# Tuning a nanobody against serine--tRNA ligase

The target is serine--tRNA ligase from Methanobacteriaceae.

Target sequence, possibly a single domain: MNLKDYLLLIEEISSIDLEANSIADSRRILAELNERERILNELKKSIKSDIKHVERNFLEKRRKINQDYANGRSPGIVSRVRGKSKVKELKKLEVEHVTTVQSYQEVKYMIDDLLLQVMDAKKPLNNYIKTRLGGF

Starting nanobody, numbered sequentially rather than by an antibody scheme: EVQLVESGGGLVQAGGSLRLSCAASGFFSPPSEMTWYRQAPGKEREWVAAIILLGLKNYADSVKGRFTISRDNSKNTVYLQMNSLKPEDTAVYYCNVRRRSGPDYYEDYWGQGTQVTVSS

Modelled complex:
């Protein structure tokens, strides 16, 4: 999944009405929260896999740059004319790498926070039901 | 770079209304929690209202029933609708954004504040 897909799903998950005026409302909202927790746990696995894929892709890009310059490219004789050098290419790649990983990490932390918020939202609903039914 | 800009403050008569806004920029994703604080002259900063990403809202007892917090995650913006304003609501209102920046820690960001003055 790309980062936009994660943000759209998170917006959908956050679109929930937590107001409960009866035991029936509380049970329905708890079922919705349980489903959101399940989806968030799946997204947590998915983003962890996507981060690994991103890291692997940057490692391959770095390897290719190093290989291209080792296999007979001479930056000293061509680099100023073409505007290319190994150092410049590696610096550009590293900026892209850090920026990309930071964006994925932000989404990962947002998923973690939503999981905590969902679990916390269940507490008052469970307490309401317990109080009205005499406990359990 | 993270930047918070509050707006919507001003002078209003008692019983009037104002709507504050805080636009958060420099975040890729919506913040976990957005909070309004206020500080009156000669007093300590006090918590007013908070809203989390899931949409749960909490209010200080002094503002319950008069103030409403809301957020627009597509704009990373939090709002404070202030109704039935009293002279005691006179303060600089600050926006705070909290986001998780690691497994066990959070970062807080603050705006510059917007002045609200309620005349009697």
């Amino acid at each position: 999944m790309n980062l936009k897909d994660y943000l759209l799903l998170i917006e959908e998950i956050s679109s929930i009405d937590l107001e409960a005026n009866s035991i029936a409302d509380s049970r329905r909202i708890l079922a919705e929260l349980n489903e959101r927790e399940r989806i968030l746990n799946e997204l947590k696995k998915s983003i962890k896999s996507d981060i690994k894929h991103v890291e692997r892709n940057f490692l391959e890009k770095r390897r290719k740059i190093n290989q291209d310059y080792a296999n007979g490219r001479s930056p000293g004789i061509v680099s100023r004319v073409r505007g290319k050098s190994k150092v410049k290419e590696l610096k550009k790649l590293e900026v892209e790498h850090v920026t990309t990983v930071q964006s994925y990490q932000e989404v990962k932390y947002m998923i973690d926070d939503l999981l905590l918020q969902v679990m916390d939202a269940k507490k008052p609903l469970n307490n309401y039901i317990k109080t009205r039914l005499g406990g359990f | 770079e993270v930047q918070l800009v509050e707006s919507g403050g001003g002078l209003v008569q008692a019983g009037g209304s104002l709507r504050l806004s805080c636009a958060a920029s420099g975040f890729f994703s919506p913040p976990s929690e957005m909070t309004w604080y206020r500080q009156a002259p000669g007093k300590e900063r006090e918590w007013v209202a908070a809203i989390i990403l899931l949409g749960l809202k909490n209010y200080a007892d002094s503002v319950k029933g008069r103030f409403t917090i809301s957020r627009d995650n597509s704009k990373n913006t939090v709002y404070l609708q202030m109704n039935s304003l009293k002279p005691e609501d006179t303060a600089v209102y600050y926006c705070n954004v909290r986001r998780r920046s690691g497994p066990d820690y959070y970062e807080d960001y603050w705006g510059q504040g917007t002045q609200v003055t309620v005349s009697s």

Every binding outcome here is computed from predicted structures, so neither structures nor outcomes are measured.

Candidate 1. Leu56Phe enlarges a binder residue in CDR2 that rests against target Leu18. Under this mutation, predicted affinity holds steady. The ring keeps that contact and also reaches target Ala121, but the extra hydrophobic surface seems to add little. The starting design remains the current lead.

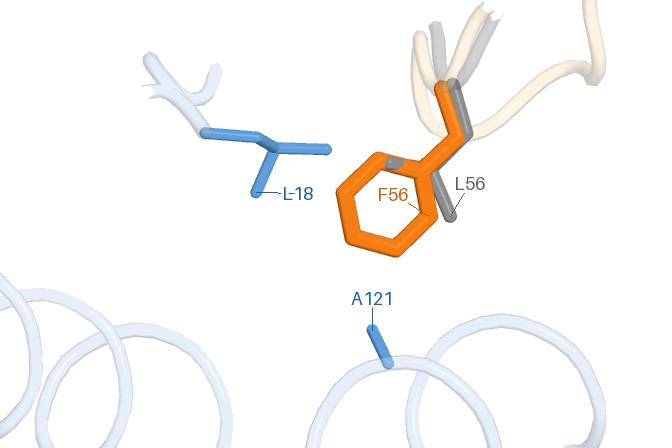
Leu56Phe beside target Leu18 and Ala121, with the old side chain gray, the new one orange and target residues blue. Throughout, dashed lines are the polar contacts of just the one model drawn; some don't hold up in repeat predictions, and the text doesn't count them.

Candidate 2. Ile52His + Gly102Tyr changes a CDR2 residue lying against target Gln117 and a CDR3 residue grazing target Tyr109. The computed binding verdict is an improvement. Both new residues keep those same partners, while the interface shifts around them. Binder Leu53 trades target Met110 for Ser14, binder Leu56 meets target Gln117, and binder Arg99 settles against target Glu106. Binder Ser32 and Leu53 lose their backbone hydrogen bonds to target Gln117. Neither mutation can take the credit alone, and both pass into the current lead.

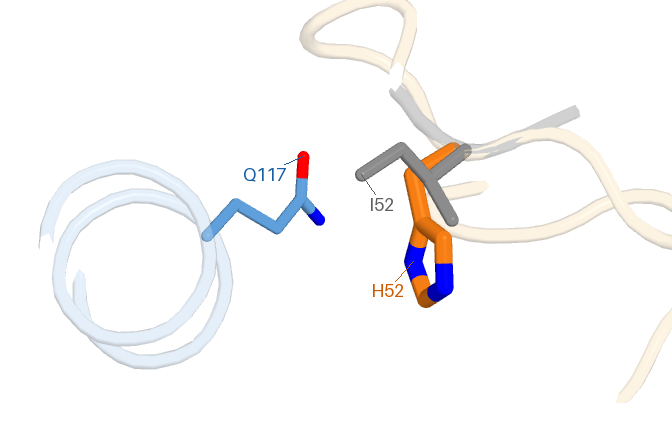
Ile52His beside target Gln117.

Candidate 3. Arg99Gly removes a CDR3 side chain that lies against target Glu106 and forms a salt bridge with it. With this mutation, predicted binding weakens sharply, and the binder can no longer be placed reliably. Losing the charge pair is a likely cause, though glycine may also loosen the loop.

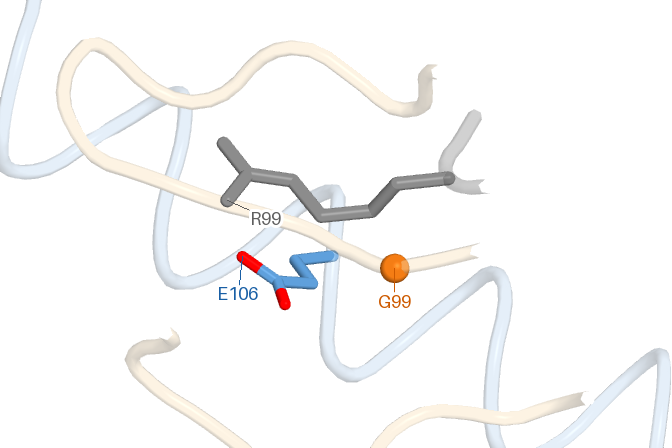
Arg99Gly, laid onto the earlier design's pose, with target Glu106.

Candidate 4. Leu53Gly strips away a CDR2 side chain touching target Ser14 and Leu114. This greatly weakens modelled binding. The glycine makes backbone hydrogen bonds to target Ser14 and Gln117, but the packing is gone. Binder His52 and Leu56 also stop packing against target Gln117, as does binder Ser32 against target Asp113. A side chain that reaches target Leu114 probably helps seat its neighbours too.

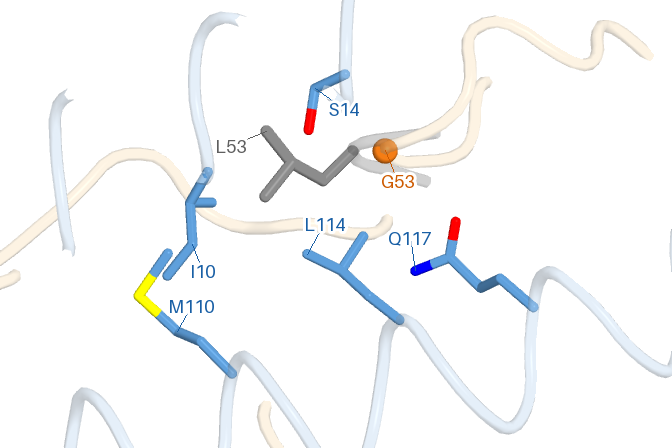
Leu53Gly among target Ile10, Ser14, Met110, Leu114 and Gln117.

Candidate 5. Ser29Asn alters a CDR1 residue that hydrogen-bonds to target Glu106 and touches target Met110. Its predicted effect on this binder is to lower affinity. Asparagine keeps both interactions, while binder Pro103 gains target Tyr109 and binder Leu53 loses target Ser14. These contacts do not clearly explain the drop, although the larger side chain may nudge the binder's position.

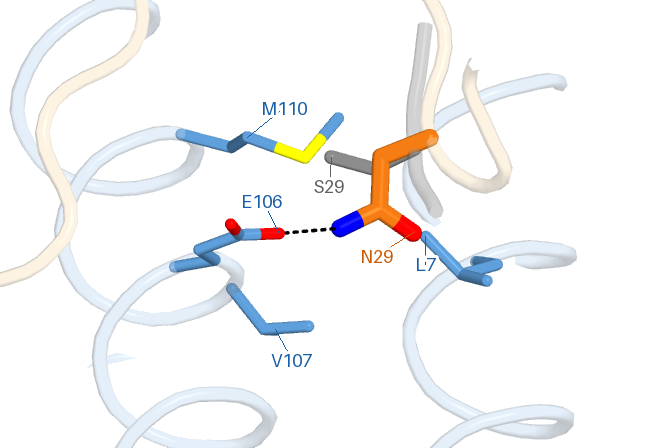
Ser29Asn near target Leu7, Glu106, Val107 and Met110.

Candidate 6. Arg99Gly + Arg100Leu replaces adjacent CDR3 arginines, the first paired with target Glu106 and the second resting on target Tyr109. The expected affinity trails that of the current lead by a wide margin, and no dependable pose emerges. Arg99Gly does this by itself, so we learn only that leucine at binder position 100 does not rescue it.

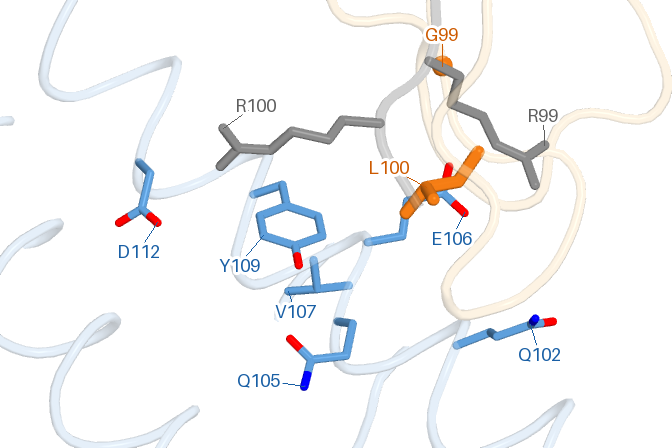
Arg99Gly + Arg100Leu, laid onto the earlier design's pose, with target residues including Glu106 and Tyr109.

Candidate 7. Pro30Arg + Leu53Phe changes the CDR1 proline on target Met110 and the CDR2 leucine on target Ser14 and Leu114. Under this pair, predicted affinity falls steeply. The binding mode becomes uncertain, leaving no new contacts to interpret. A long, charged residue may suit the methionine surface poorly, or the phenyl ring may crowd its site, but the effects cannot be separated.

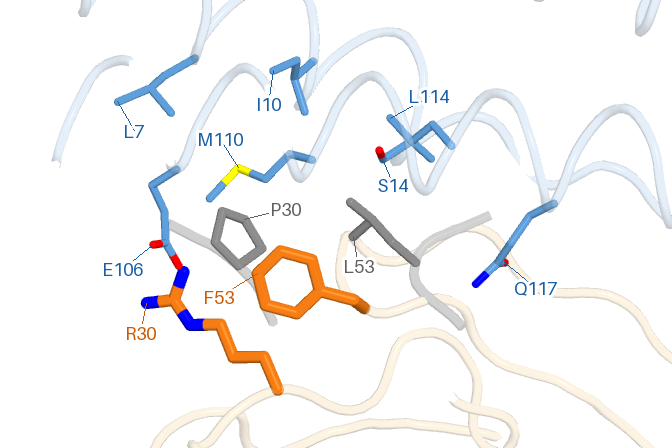
Pro30Arg + Leu53Phe with target residues including Ser14, Met110 and Leu114.

Candidate 8. Ser29Gln lengthens the CDR1 residue that contacts target Glu106 and Met110. The computed verdict is much worse binding. Glutamine retains the hydrogen bond to target Glu106 and lies against target Leu7, Glu106 and Met110. More contacts need not mean a better design: fitting and ordering a flexible side chain here may cost more than it returns.

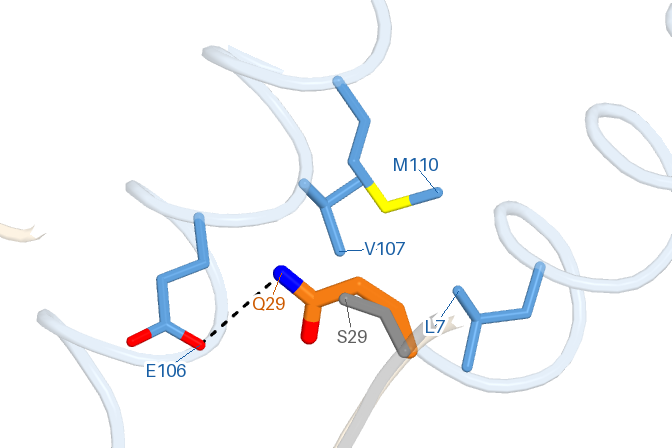
Ser29Gln near target Leu7, Glu106, Val107 and Met110.

Candidate 9. Tyr102Phe removes the hydroxyl from a CDR3 residue that only brushes target Tyr109. With this mutation, modelled binding holds steady. Phenylalanine makes the same marginal contact, which suggests that the hydroxyl does little. The current lead keeps its tyrosine.

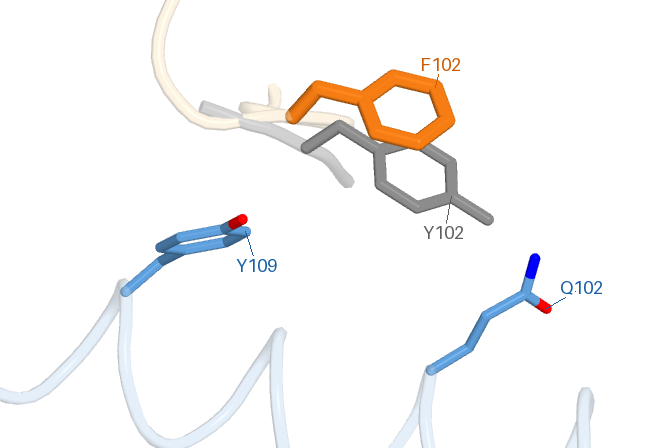
Tyr102Phe near target Gln102 and Tyr109.

Candidate 10. Leu54Ser + Leu56Gln makes two CDR2 residues polar. Binder Leu54 nestles among target Ile16, Leu114, Gln117 and Val118, with a backbone hydrogen bond to that glutamine, while binder Leu56 covers target Leu18, Gln117 and Ala121. The pair severely weakens predicted binding and leaves no trustworthy pose. This largely hydrophobic patch probably needs nonpolar partners, though either mutation could dominate the loss.

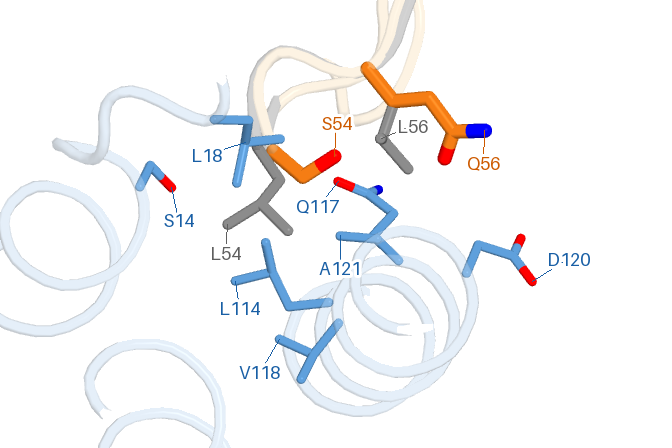
Leu54Ser + Leu56Gln, laid onto the earlier design's pose, with target residues including Leu18, Leu114, Gln117, Val118 and Ala121.

Candidate 11. Ser32Asp puts a charge on a CDR1 residue that hydrogen-bonds to target Asp113 and Gln117. What it does, in the prediction, is lower affinity. The new aspartate keeps the bond to target Gln117 but loses the one to target Asp113, whose negative charge now sits close to its own. Elsewhere, binder Pro103 meets target Tyr109, and binder Arg99 stops packing against target Glu106. Swapping a hydrogen-bond donor for a repelling charge is the likely problem.

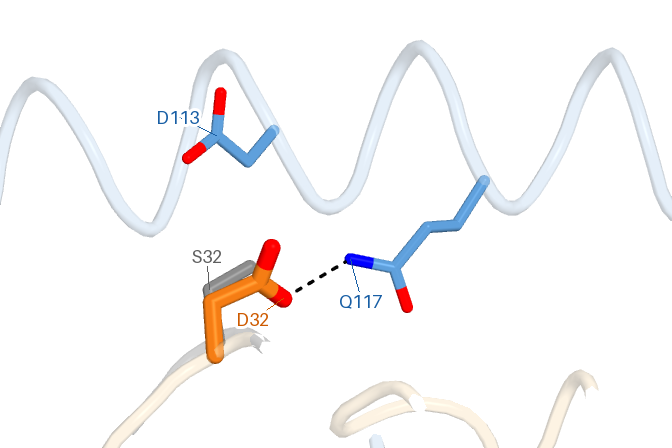
Ser32Asp beside target Asp113 and Gln117.

Candidate 12. Leu54Thr + Ser101Ala changes the CDR2 leucine set among target Ile16, Leu114, Gln117 and Val118, and a CDR3 serine that skims target Tyr109. The computed affinity falls far short of the current lead's, with no reliable placement. Since the leucine is much more involved in the interface, its replacement by shorter, more polar threonine is the likelier cause, but this candidate does not isolate it.

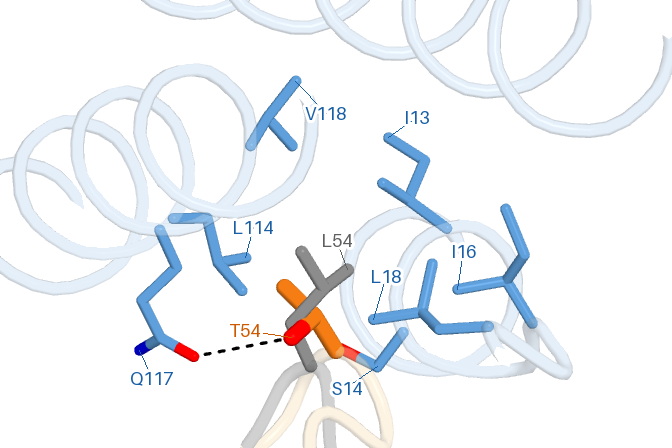
Leu54Thr with target residues including Ile16, Leu114, Gln117 and Val118.

Candidate 13. Leu53His places a polar ring at the CDR2 position touching target Ser14 and Leu114. Under this mutation, expected affinity stays about level. Histidine lies against target Met110 and Leu114, hydrogen-bonds to target Glu11 and makes a backbone hydrogen bond to target Gln117. Binder Ser32 takes over the contact with target Met110 from binder Ser29, and its bond to target Gln117 switches to a backbone one. Histidine appears bulky enough to stand in for leucine, which stays in the current lead.

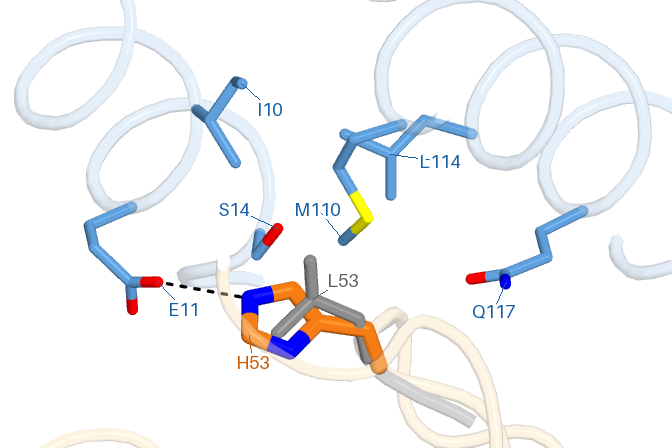
Leu53His with target residues including Glu11, Met110, Leu114 and Gln117.

Candidate 14. His52Thr shrinks the CDR2 residue lying against target Gln117. The modelled verdict is improved binding. Threonine keeps the packing and adds a hydrogen bond to that glutamine, and binder Ser32 regains its backbone hydrogen bond to the same residue. A compact side chain with a hydroxyl seems well matched to the glutamine's amide. The current lead now carries Thr52 alongside Tyr102.

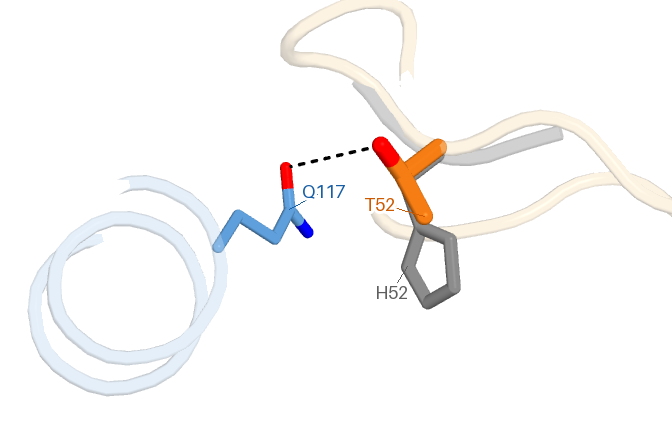
His52Thr beside target Gln117.

Candidate 15. Asn58Asp adds a negative charge at a CDR2 position with no lasting target contact. With this mutation, predicted binding is essentially unchanged. Aspartate also stays clear of the target, which probably explains the tolerance, although binder Ser29 picks up a hydrogen bond to target Glu106. The mutation is not carried forward.

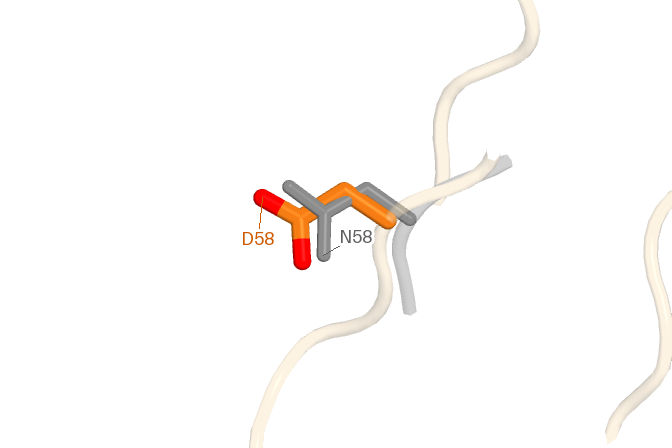
Asn58Asp, with no target residue close enough to be drawn.

Candidate 16. Tyr102Thr removes the CDR3 ring that lightly touches target Gln102 and Tyr109. This leaves computed binding about the same, and the current lead stands. Threonine only grazes target Tyr109, so an aromatic ring appears unnecessary at this edge of the interface.

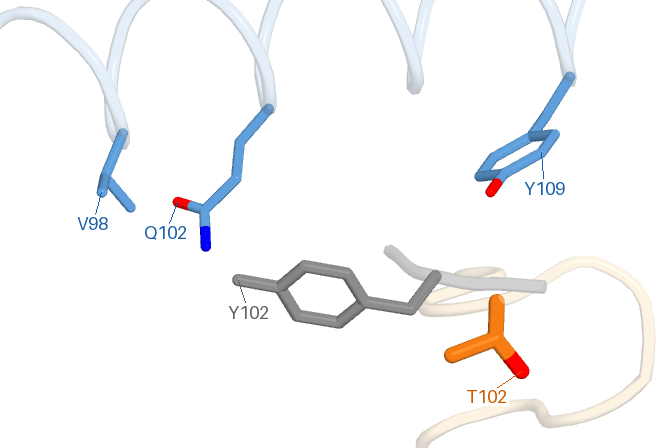
Tyr102Thr near target Val98, Gln102 and Tyr109.

Candidate 17. Ser29Lys + Arg99Glu adds a positive charge at the CDR1 position touching target Met110 and reverses the CDR3 charge paired with target Glu106. The predicted effect is lower affinity. Lysine lies against target Glu106 and Met110 without forming a salt bridge, and the new glutamate has no stable target contact. Binder Ser32 also loses its packing against target Asp113 and its backbone bond to target Gln117. The broken salt bridge plausibly contributes, but the contacts do not explain why this pair costs less than Arg99Gly alone.

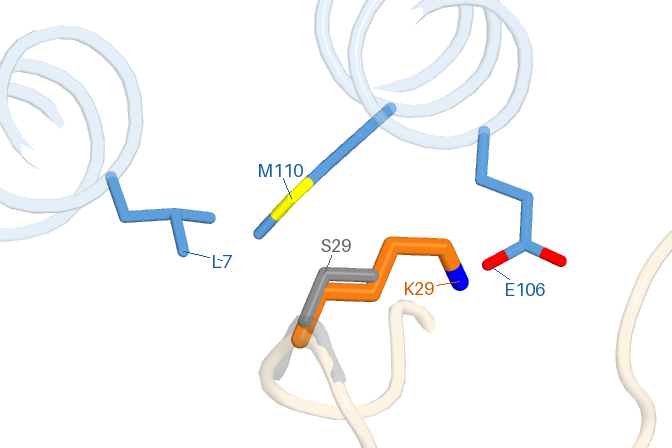
Ser29Lys near target Leu7, Glu106 and Met110.

Candidate 18. Leu53Ser shortens the CDR2 side chain that now touches target Ser14, Met110 and Leu114. The modelled affinity trails that of the current lead. Serine hydrogen-bonds to target Gln117 but gives up the packing. Binder Phe28 loses target Leu3, and binder Ser32 loses its hydrogen bond to target Asp113 and its backbone bond to target Gln117. Binder Tyr102 gains contacts with target Val101, Gln102 and Gln105, yet these apparently cannot make up for the missing bulk in CDR2.

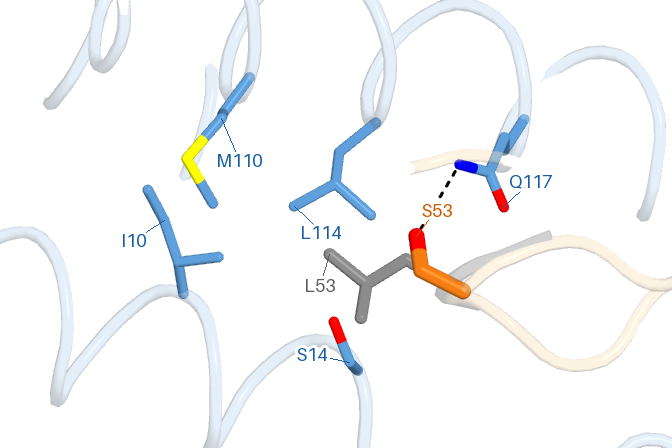
Leu53Ser among target Ile10, Ser14, Met110, Leu114 and Gln117.

The best design overall is candidate 14, which differs from the start by Ile52Thr + Gly102Tyr. It is predicted to bind far better than the starting nanobody, and its interface is modelled with confidence.

Final sequence: EVQLVESGGGLVQAGGSLRLSCAASGFFSPPSEMTWYRQAPGKEREWVAAITLLGLKNYADSVKGRFTISRDNSKNTVYLQMNSLKPEDTAVYYCNVRRRSYPDYYEDYWGQGTQVTVSS

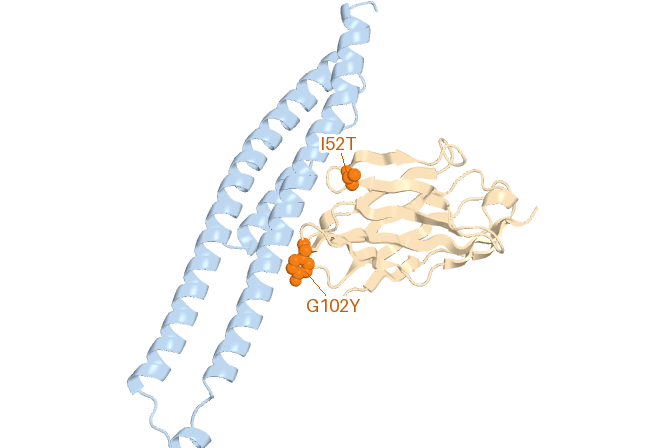
The whole final complex, with the target pale blue, the binder pale orange and the side chains that differ from the start as orange spheres.

The predictions favor a binder that covers the hydrophobic patches of this mostly helical site while pairing with the polar residues between them. In CDR2, that means leucine at 54 against target Ile16, Leu114 and Val118, and leucine or phenylalanine at 56 against target Leu18 and Ala121. Binder position 53 needs enough bulk to reach target Leu114, as leucine and histidine provide. In CDR1, Phe28 covers target Leu3, Leu7 and Val107, and binder Pro30 sits on target Met110, although neither is tested by itself.

The favored polar partners on the binder are Thr52 for target Gln117, Ser32 for target Asp113 and Gln117, and Arg99 for target Glu106. Small serine is preferred at binder position 29, while positions 58 and 102 tolerate the alternatives tried. The predictions argue against enlarging binder position 29, shrinking 53, placing an acid at 32 or removing Arg99. On the weaker evidence of paired mutations, they also disfavor small polar replacements for binder Leu54.